# Reshaping a nanobody against antirestriction protein KlcA

The nanobody covers a mostly helical surface of the bacterial protein KlcA, where hydrophobic and aromatic side chains lie among charged ones. All structures and binding outcomes here are computed predictions, not measurements.

Target: MHQQETLLSPITATLVPDFRRLSVLPRYFGHHMIAVEGAIYDALREICNAYHGGYWEYYELSNGAFFMAPTGADNFTLTCAGNYFQGELSAEATGIVASLLGINRALWAFRTQQLDDRFYGLREFAIHHPEAVQIMAAID

Starting binder: QVQLVESGGALVQPGGSLRLSCAASGFEFRYALIRWYRQAPGKEREWVAGMMPMFNQISYEDSVKGRFTISRDDARNTVYLQMNSLKPEDTAVYYCNVRGTRSYWGQGTQVTVSS

Structure prediction before any mutation:
């Protein structure tokens, strides 16, 4: 019997409404928000030939992490050259992959505890996601 | 419980070599972010090298690149910092930091480079 109180609560994702979009990015990424956002877009461009830009939804996680996800399709085909992953993921899972890759690039460039926290908080959500096997394969 | 033990610090002459070890128990290195830092007396702690095995990433601070090599031995759950061509300015206490869901630090090991 797992126990619980706080240790067993699932991490939940909450969509950020449009009017909060600009205020939410500095909350999670501080002075590095533009660089992180750009790294996330670049990561998707590199792994998804069909991606040509578009609107992204922002999500806050109950554990203090954040991700964003593209909206232009229900599913995206990812091809990750570095680890030879090829697969189709939902828009949400695609966003988690791109966000993990982009935050990882930022944490090497800027080396702040905040970026470490955002990366590992998102990873904790990702490993319990319904598509976790494909998400973790894409970033591994 | 997670424990980190650094070892291998010593007094050596300029141009010499040392290998530092960071032995860990209670977590998996594959998913961790592992960094070596150093701190000389009266200075701020500075990053030296890092690795993230999950992404096959290794990176070095410019002043040690080509002289220091970070590596790991999964069977021993140990990370190493091989330091070659040591200079007096490399004198410091060297710390291992391992970050996963939480961050852990060792106690440090003293490296002294003096003629």
């Amino acid at each position: 019997m797992h126990q619980q109180e706080t240790l067993l609560s699932p991490i939940t994702a909450t969509l950020v409404p449009d009017f909060r979009r600009l205020s939410v990015l500095p909350r999670y990424f501080g002075h590095h928000m533009i660089a992180v956002e750009g790294a996330i877009y670049d990561a998707l461009r590199e792994i998804c030939n069909a991606y040509h830009g578009g609107y992204w939804e922002y999500y806050e996680l109950s554990n203090g992490a954040f991700f964003m996800a593209p909206t232009g399709a229900d599913n995206f085909t990812l091809t990750c050259a570095g680890n030879y992953f090829q697969g189709e993921l939902s828009a949400e899972a695609t966003g988690i992959v791109a966000s993990l890759l982009g935050i990882n690039r930022a944490l090497w460039a800027f080396r702040t505890q905040q970026l470490d926290d955002r990366f590992y908080g998102l990873r904790e959500f990702a490993i319990h996601h319904p598509e976790a096997v494909q998400i973790m394969a894409a970033i591994d | 419980q997670v424990q980190l033990v650094e070892s291998g610090g010593a007094l050596v002459q300029p141009g010499g070599s040392l290998r530092l070890s960071c032995a860990a128990s209670g977590f998996e290195f594959r998913y961790a972010l592992i960094r070596w830092y150093r701190q000389a007396p009266g200075k701020e702690r500075e990053w030296v090298a890092g690795m993230m095995p999950m992404f096959n990433q290794i990176s070095y601070e410019d002043s040690v690149k080509g002289r220091f090599t970070i590596s790991r031995d999964d069977a021993r759950n140990t990370v190493y910092l091989q330091m070659n061509s040591l200079k007096p300015e490399d004198t410091a206490v060297y710390y291992c930091n391992v970050r996963g869901t939480r961050s852990y630090w060792g106690q440090g090991t003293q490296v002294t480079v003096s003629s």

Numbering is sequential along each chain. Each mutant is made from the baseline, the best design so far, and compared with it.

## Y31H and M54L

Q: Does the Y31H/M54L mutant retain less predicted affinity than the starting design?

A: No, it holds more. In CDR1, H31 keeps tyrosine's contacts with target Y120 and R123, adds hydrogen bonds to R123 and D140, and reaches I139. In CDR2, M54 meets only target F119, whereas L54 also nestles against L101, N104 and I139, with a backbone hydrogen bond to N104. A small polar ring and a branched hydrocarbon plausibly suit these spots, though neither is tested alone. Both enter the baseline.

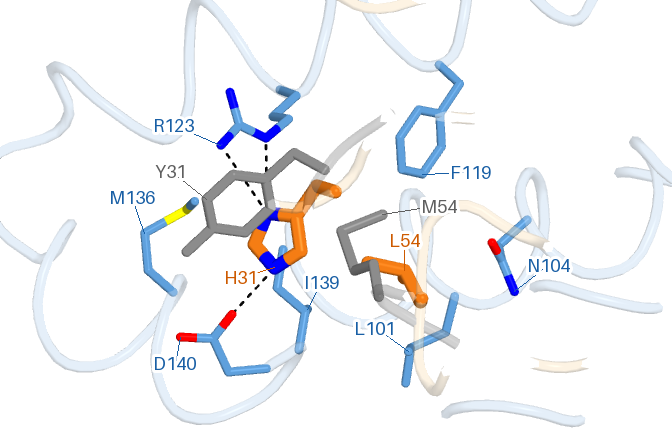
Y31H and M54L near target F119, R123 and I139, with old side chains gray, new ones orange and target residues blue. Dashes in these pictures mark polar contacts in a single prediction; some don't hold up in repeat predictions, and the text doesn't count them.

## R99V and G100L

Q: I need a binder at least as good as the baseline. Does R99V/G100L clear that bar?

A: No, it is predicted to fall far short. In CDR3, R99 forms a salt bridge with target D117 and a backbone hydrogen bond with Y120. Valine loses both, and binder R30 loses its bridge to target D140. L100 leans on Y120, which glycine only grazes, but apparently cannot compensate.

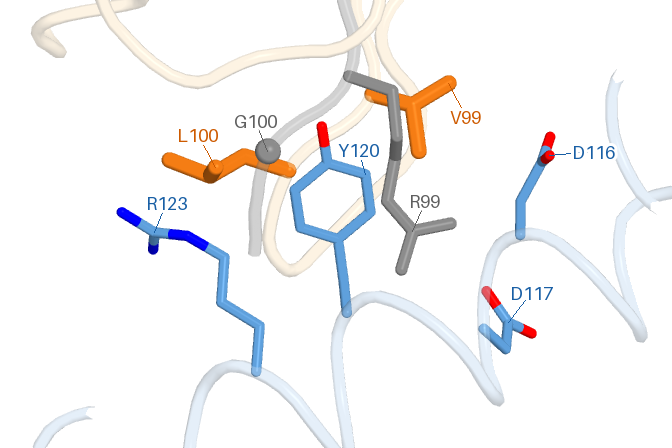
R99V and G100L beside target D116, D117 and Y120.

## R99F and T101M

Q: How would you characterise the impact of R99F/T101M on the bound state?

A: It is greatly destabilised in the prediction, with no reliable placement of the binder. Phenylalanine cannot pair with target D117 as arginine does, while binder T101 only skims target Y120 and E124. Either replacement could contribute.

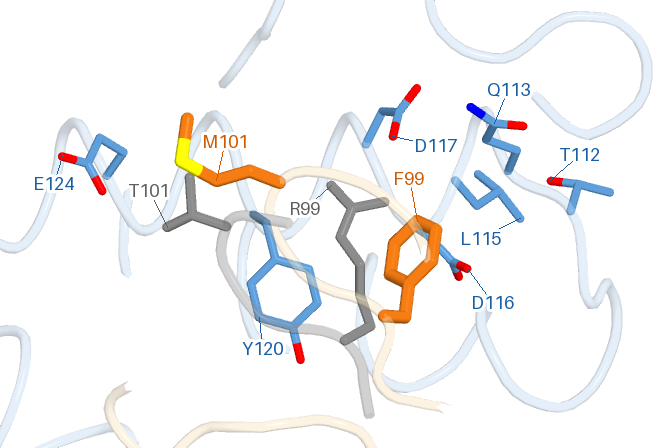
R99F and T101M overlaid on the baseline pose near target D117, Y120 and E124.

## M51K and L54T

Q: Say whether M51K/L54T hurts or helps binding.

A: It is predicted to hurt badly, leaving the pose uncertain. Threonine is smaller and more polar than L54, so may fill the patch around target L101, F119 and I139 poorly. Binder M51 has no steady target contact, so any effect of lysine could be indirect.

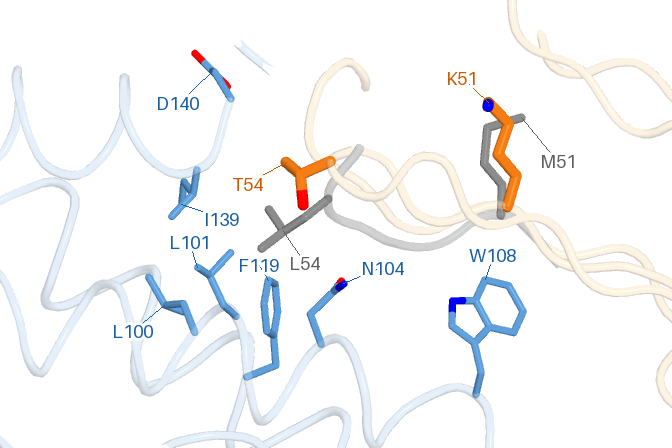
M51K and L54T overlaid on the baseline pose near target L101, F119 and I139.

## P53S and G100H

Q: Would you expect P53S/G100H to help the binder engage the target?

A: No, it should hinder engagement. Binder P53 rests against target L107 and F119, contacts that serine gives up. H100 gains contact with target Y120, but perhaps too little to offset losing proline's nonpolar, loop-stiffening ring.

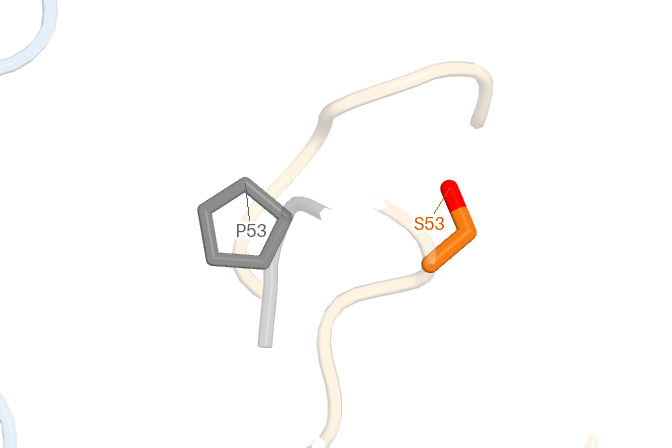
P53S, with no target residue close enough to be drawn.

## H31Y and P53I

Q: Is the H31Y/P53I mutant an improvement over the baseline?

A: No, it is a large predicted step backward, without a dependable pose. Restoring tyrosine may forfeit H31's hydrogen bonds to target R123 and D140. Isoleucine stays nonpolar but lacks proline's backbone constraint.

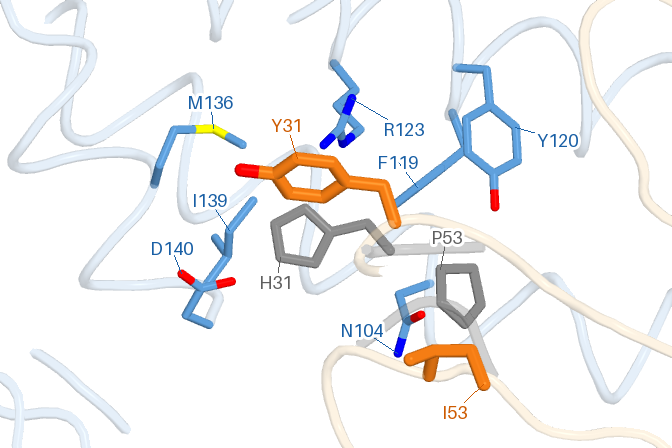
H31Y and P53I overlaid on the baseline pose near target F119, R123 and D140.

## R99M and G100W

Q: Does R99M/G100W retain less predicted affinity than the baseline?

A: Yes, far less, and the modelled complex is unreliable. Methionine offers length but no charge for target D117. Tryptophan adds great bulk where glycine skirts target Y120, possibly distorting CDR3.

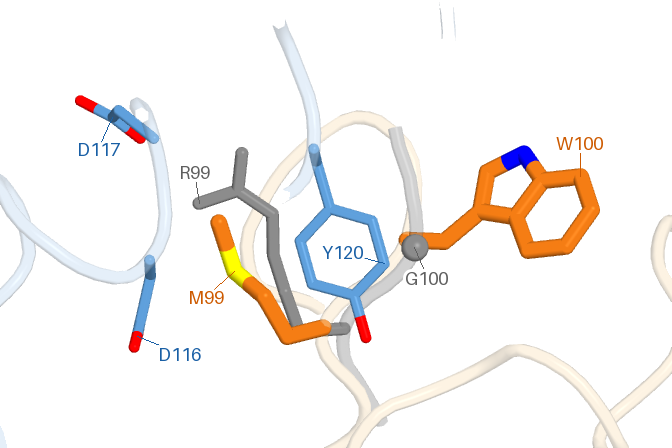
R99M and G100W overlaid on the baseline pose near target D116, D117 and Y120.

## H31S and R99Y

Q: Does H31S/R99Y meet the standard set by the baseline?

A: No, predicted binding falls well below it. Y99 exchanges the salt bridge to target D117 for a hydrogen bond. S31, probably too short, loses histidine's contacts with target R123, I139 and D140, and the pose shifts.

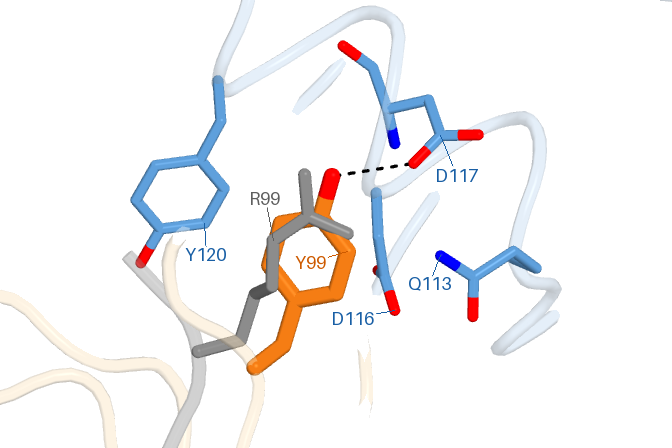
R99Y beside target D116, D117 and Y120.

## L54M and G100T

Q: What does L54M/G100T do to the bound state?

A: It is predicted to destabilise it severely. M54 meets target F119 and R123 but abandons L101, N104 and I139, while binder H31 loses I139 and D140. T100, like glycine, hardly meets target Y120. This suggests leucine fits better at 54, although threonine may share the responsibility.

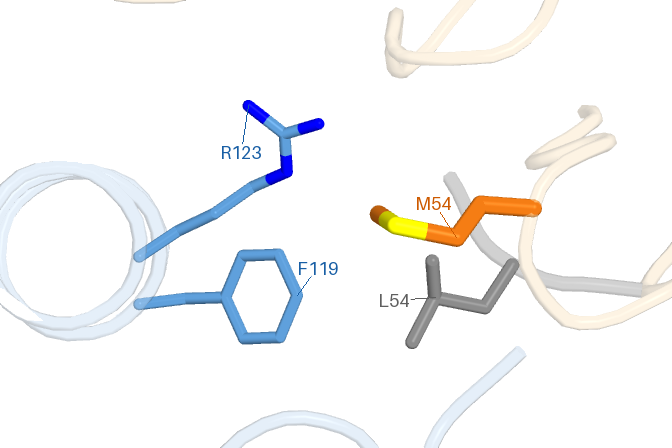
L54M beside target F119 and R123.

## P53T and R99S

Q: Say whether P53T/R99S hurts or helps binding.

A: Neither: predicted binding is about the same, and the baseline stays. T53 loses proline's contacts with target L107 and F119. S99 gives up the bridge to target D117 but hydrogen-bonds to D116, while binder M52 gains F119 and Y120. These gains may compensate, so neither P53 nor R99 appears indispensable.

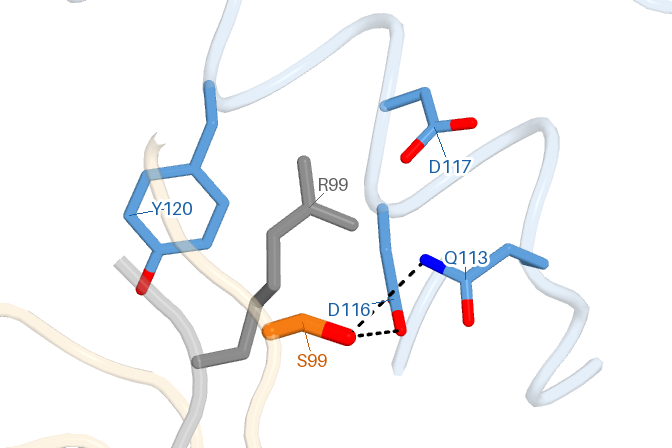
R99S beside target D116, D117 and Y120.

## R30Y and I58E

Q: Would you expect R30Y/I58E to help engagement?

A: Yes, it should help. Binder R30 bridges to target D140 but sits near the similarly charged R123. Neutral tyrosine lies against D140, presumably relieving repulsion. In CDR2, I58 has no steady contact, whereas E58 makes a backbone hydrogen bond with target W108. Binder H31 loses its bond to D140. The replacements' shares cannot be separated, and both join the baseline.

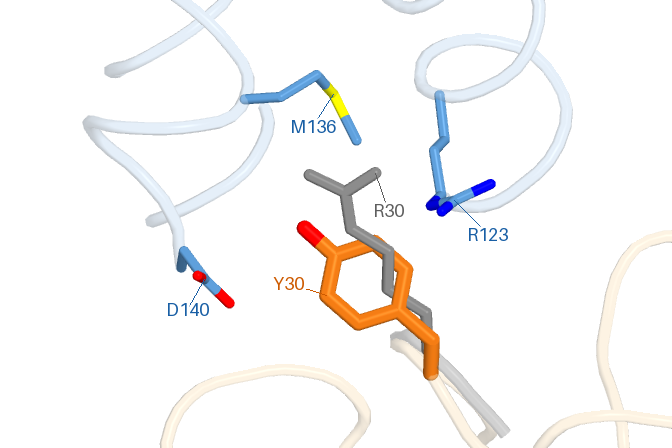
R30Y beside target R123, M136 and D140.

## L33F and R99L

Q: Is L33F/R99L an improvement over the new baseline?

A: No, it is a major predicted setback, with no trustworthy pose. L33 in CDR1 sits against target Y120 and shares a backbone hydrogen bond with it, so phenylalanine may crowd that spot. L99 offers no polar side chain to target D116 or D117.

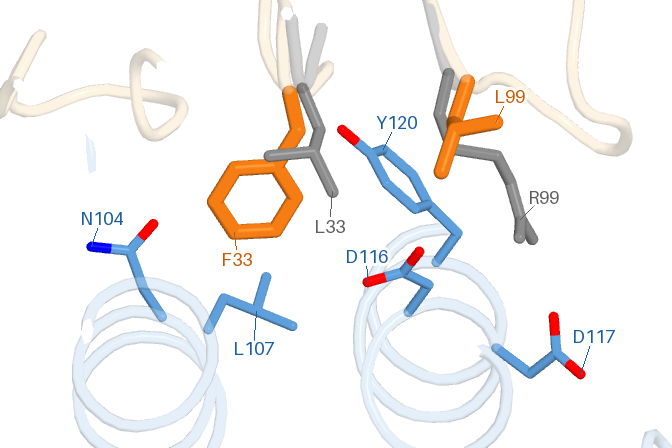
L33F and R99L overlaid on the baseline pose near target D117 and Y120.

## R35G and F55Y

Q: Does R35G/F55Y retain less predicted affinity than the baseline?

A: Yes, much less, and its position is unresolved. Glycine removes binder R35's salt bridge to target D116 and its contact with R111. F55 touches target L101, I139 and D140, where an added hydroxyl may be awkward.

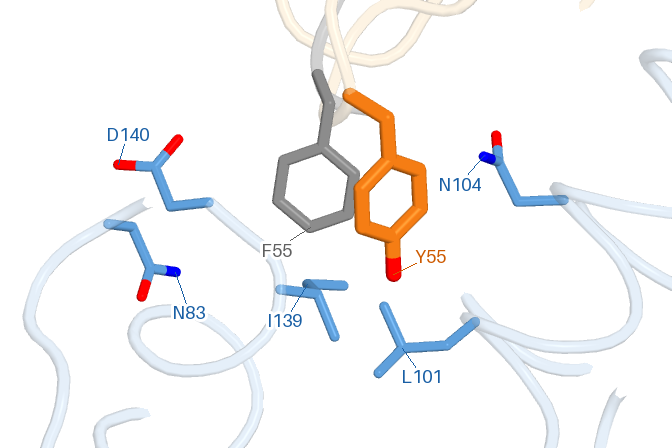
F55Y overlaid on the baseline pose near target L101, I139 and D140.

## R99Y and G100N

Q: I need to match the baseline at least. Does R99Y/G100N qualify?

A: No, it is predicted to miss by a wide margin. Y99 keeps arginine's partners, though the salt bridge to target D117 becomes a hydrogen bond, and N100 still only brushes Y120. These modest contact changes do not explain so large a drop.

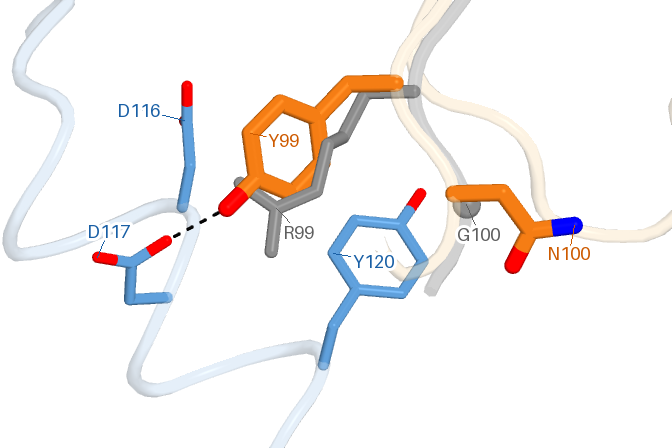
R99Y and G100N beside target D116, D117 and Y120.

## R99S and T101H

Q: How does R99S/T101H affect the bound state?

A: The modelled state is strongly destabilised. S99 keeps only the backbone hydrogen bond with target Y120, and H101 contributes little contact. Binder Y30 also loses target D140. Unlike in P53T/R99S, serine makes no bond to target D116, which may explain the contrast.

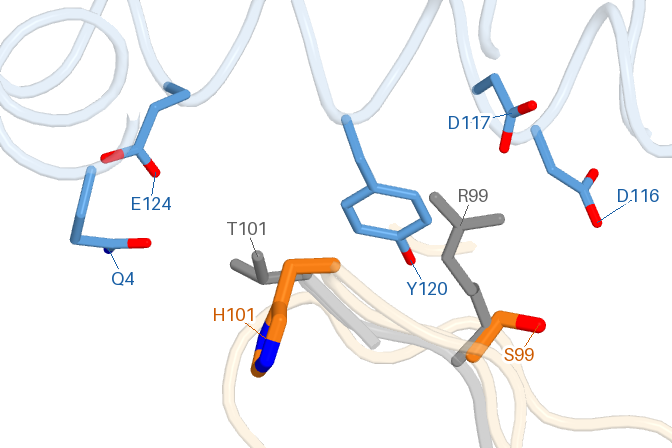
R99S and T101H beside target D116, Y120 and E124.

## A32Q and M52F

Q: Say whether A32Q/M52F hurts or helps binding.

A: It hurts greatly in the prediction, which finds no convincing pose. Flexible M52 fits against target L107 and W108, while little A32 just reaches Y120. A rigid ring or a longer polar chain could crowd these positions.

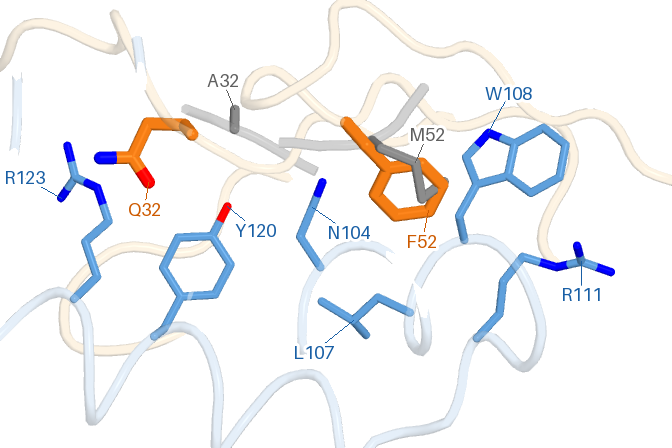
A32Q and M52F near target L107, W108 and Y120.

## H31F and Q57H

Q: Would you expect H31F/Q57H to help engagement?

A: No, it should hinder it considerably. F31 adds contact with target M136 but cannot make histidine's hydrogen bond to R123. H57 trades glutamine's hydrogen bond to target N104 for contact with W108, which binder S59 loses. Extra packing seems a poor substitute for these polar links.

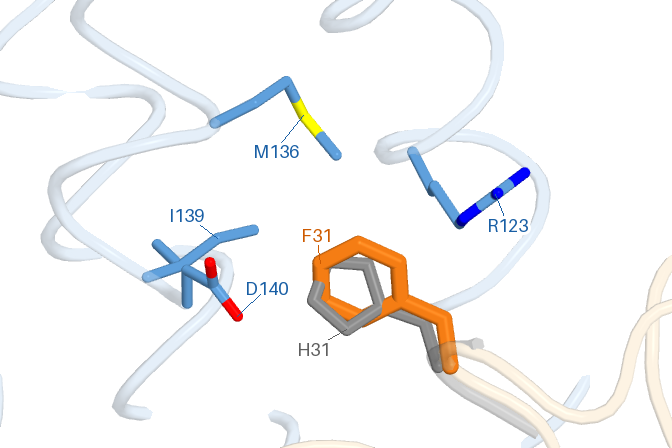
H31F beside target R123, M136 and I139.

## What KlcA wants from a binder

The best design carries R30Y, Y31H, M54L and I58E. It has a confidently modelled interface and far better predicted binding than the start.

Final binder: QVQLVESGGALVQPGGSLRLSCAASGFEFYHALIRWYRQAPGKEREWVAGMMPLFNQESYEDSVKGRFTISRDDARNTVYLQMNSLKPEDTAVYYCNVRGTRSYWGQGTQVTVSS

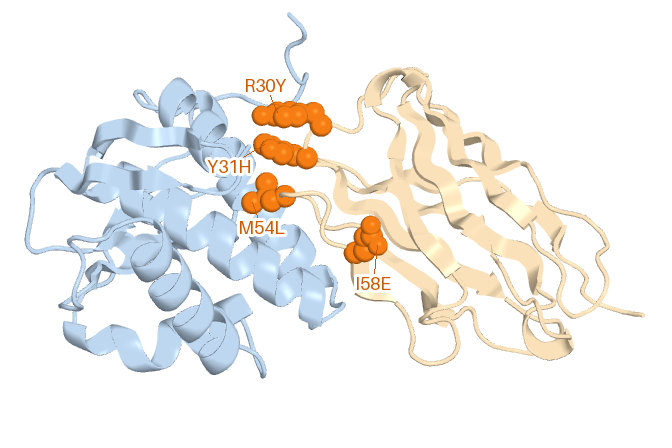
The final complex, with the target pale blue, the binder pale orange and changed side chains as orange spheres.

Because replacements come in pairs, individual preferences remain inferences. The predictions favor nonpolar side chains at binder 52 to 55: methionine and proline against target L107, then leucine and phenylalanine against L101 and I139. Binder L33 rests on target Y120.

Around this core, they favor hydrogen-bonding H31 toward target R123 and Q57 toward N104, with neutral Y30 beside D140 and E58 by W108. The target's acidic D116 and D117 suit binder R35 and R99, although serine at 99 holds level when paired with P53T.

The predictions argue against nonpolar replacements at binder 99, stripping away R35, and adding bulk at 32, 33 or 52. Every mutant that replaces G100 or T101 also fares worse, so both are best left alone.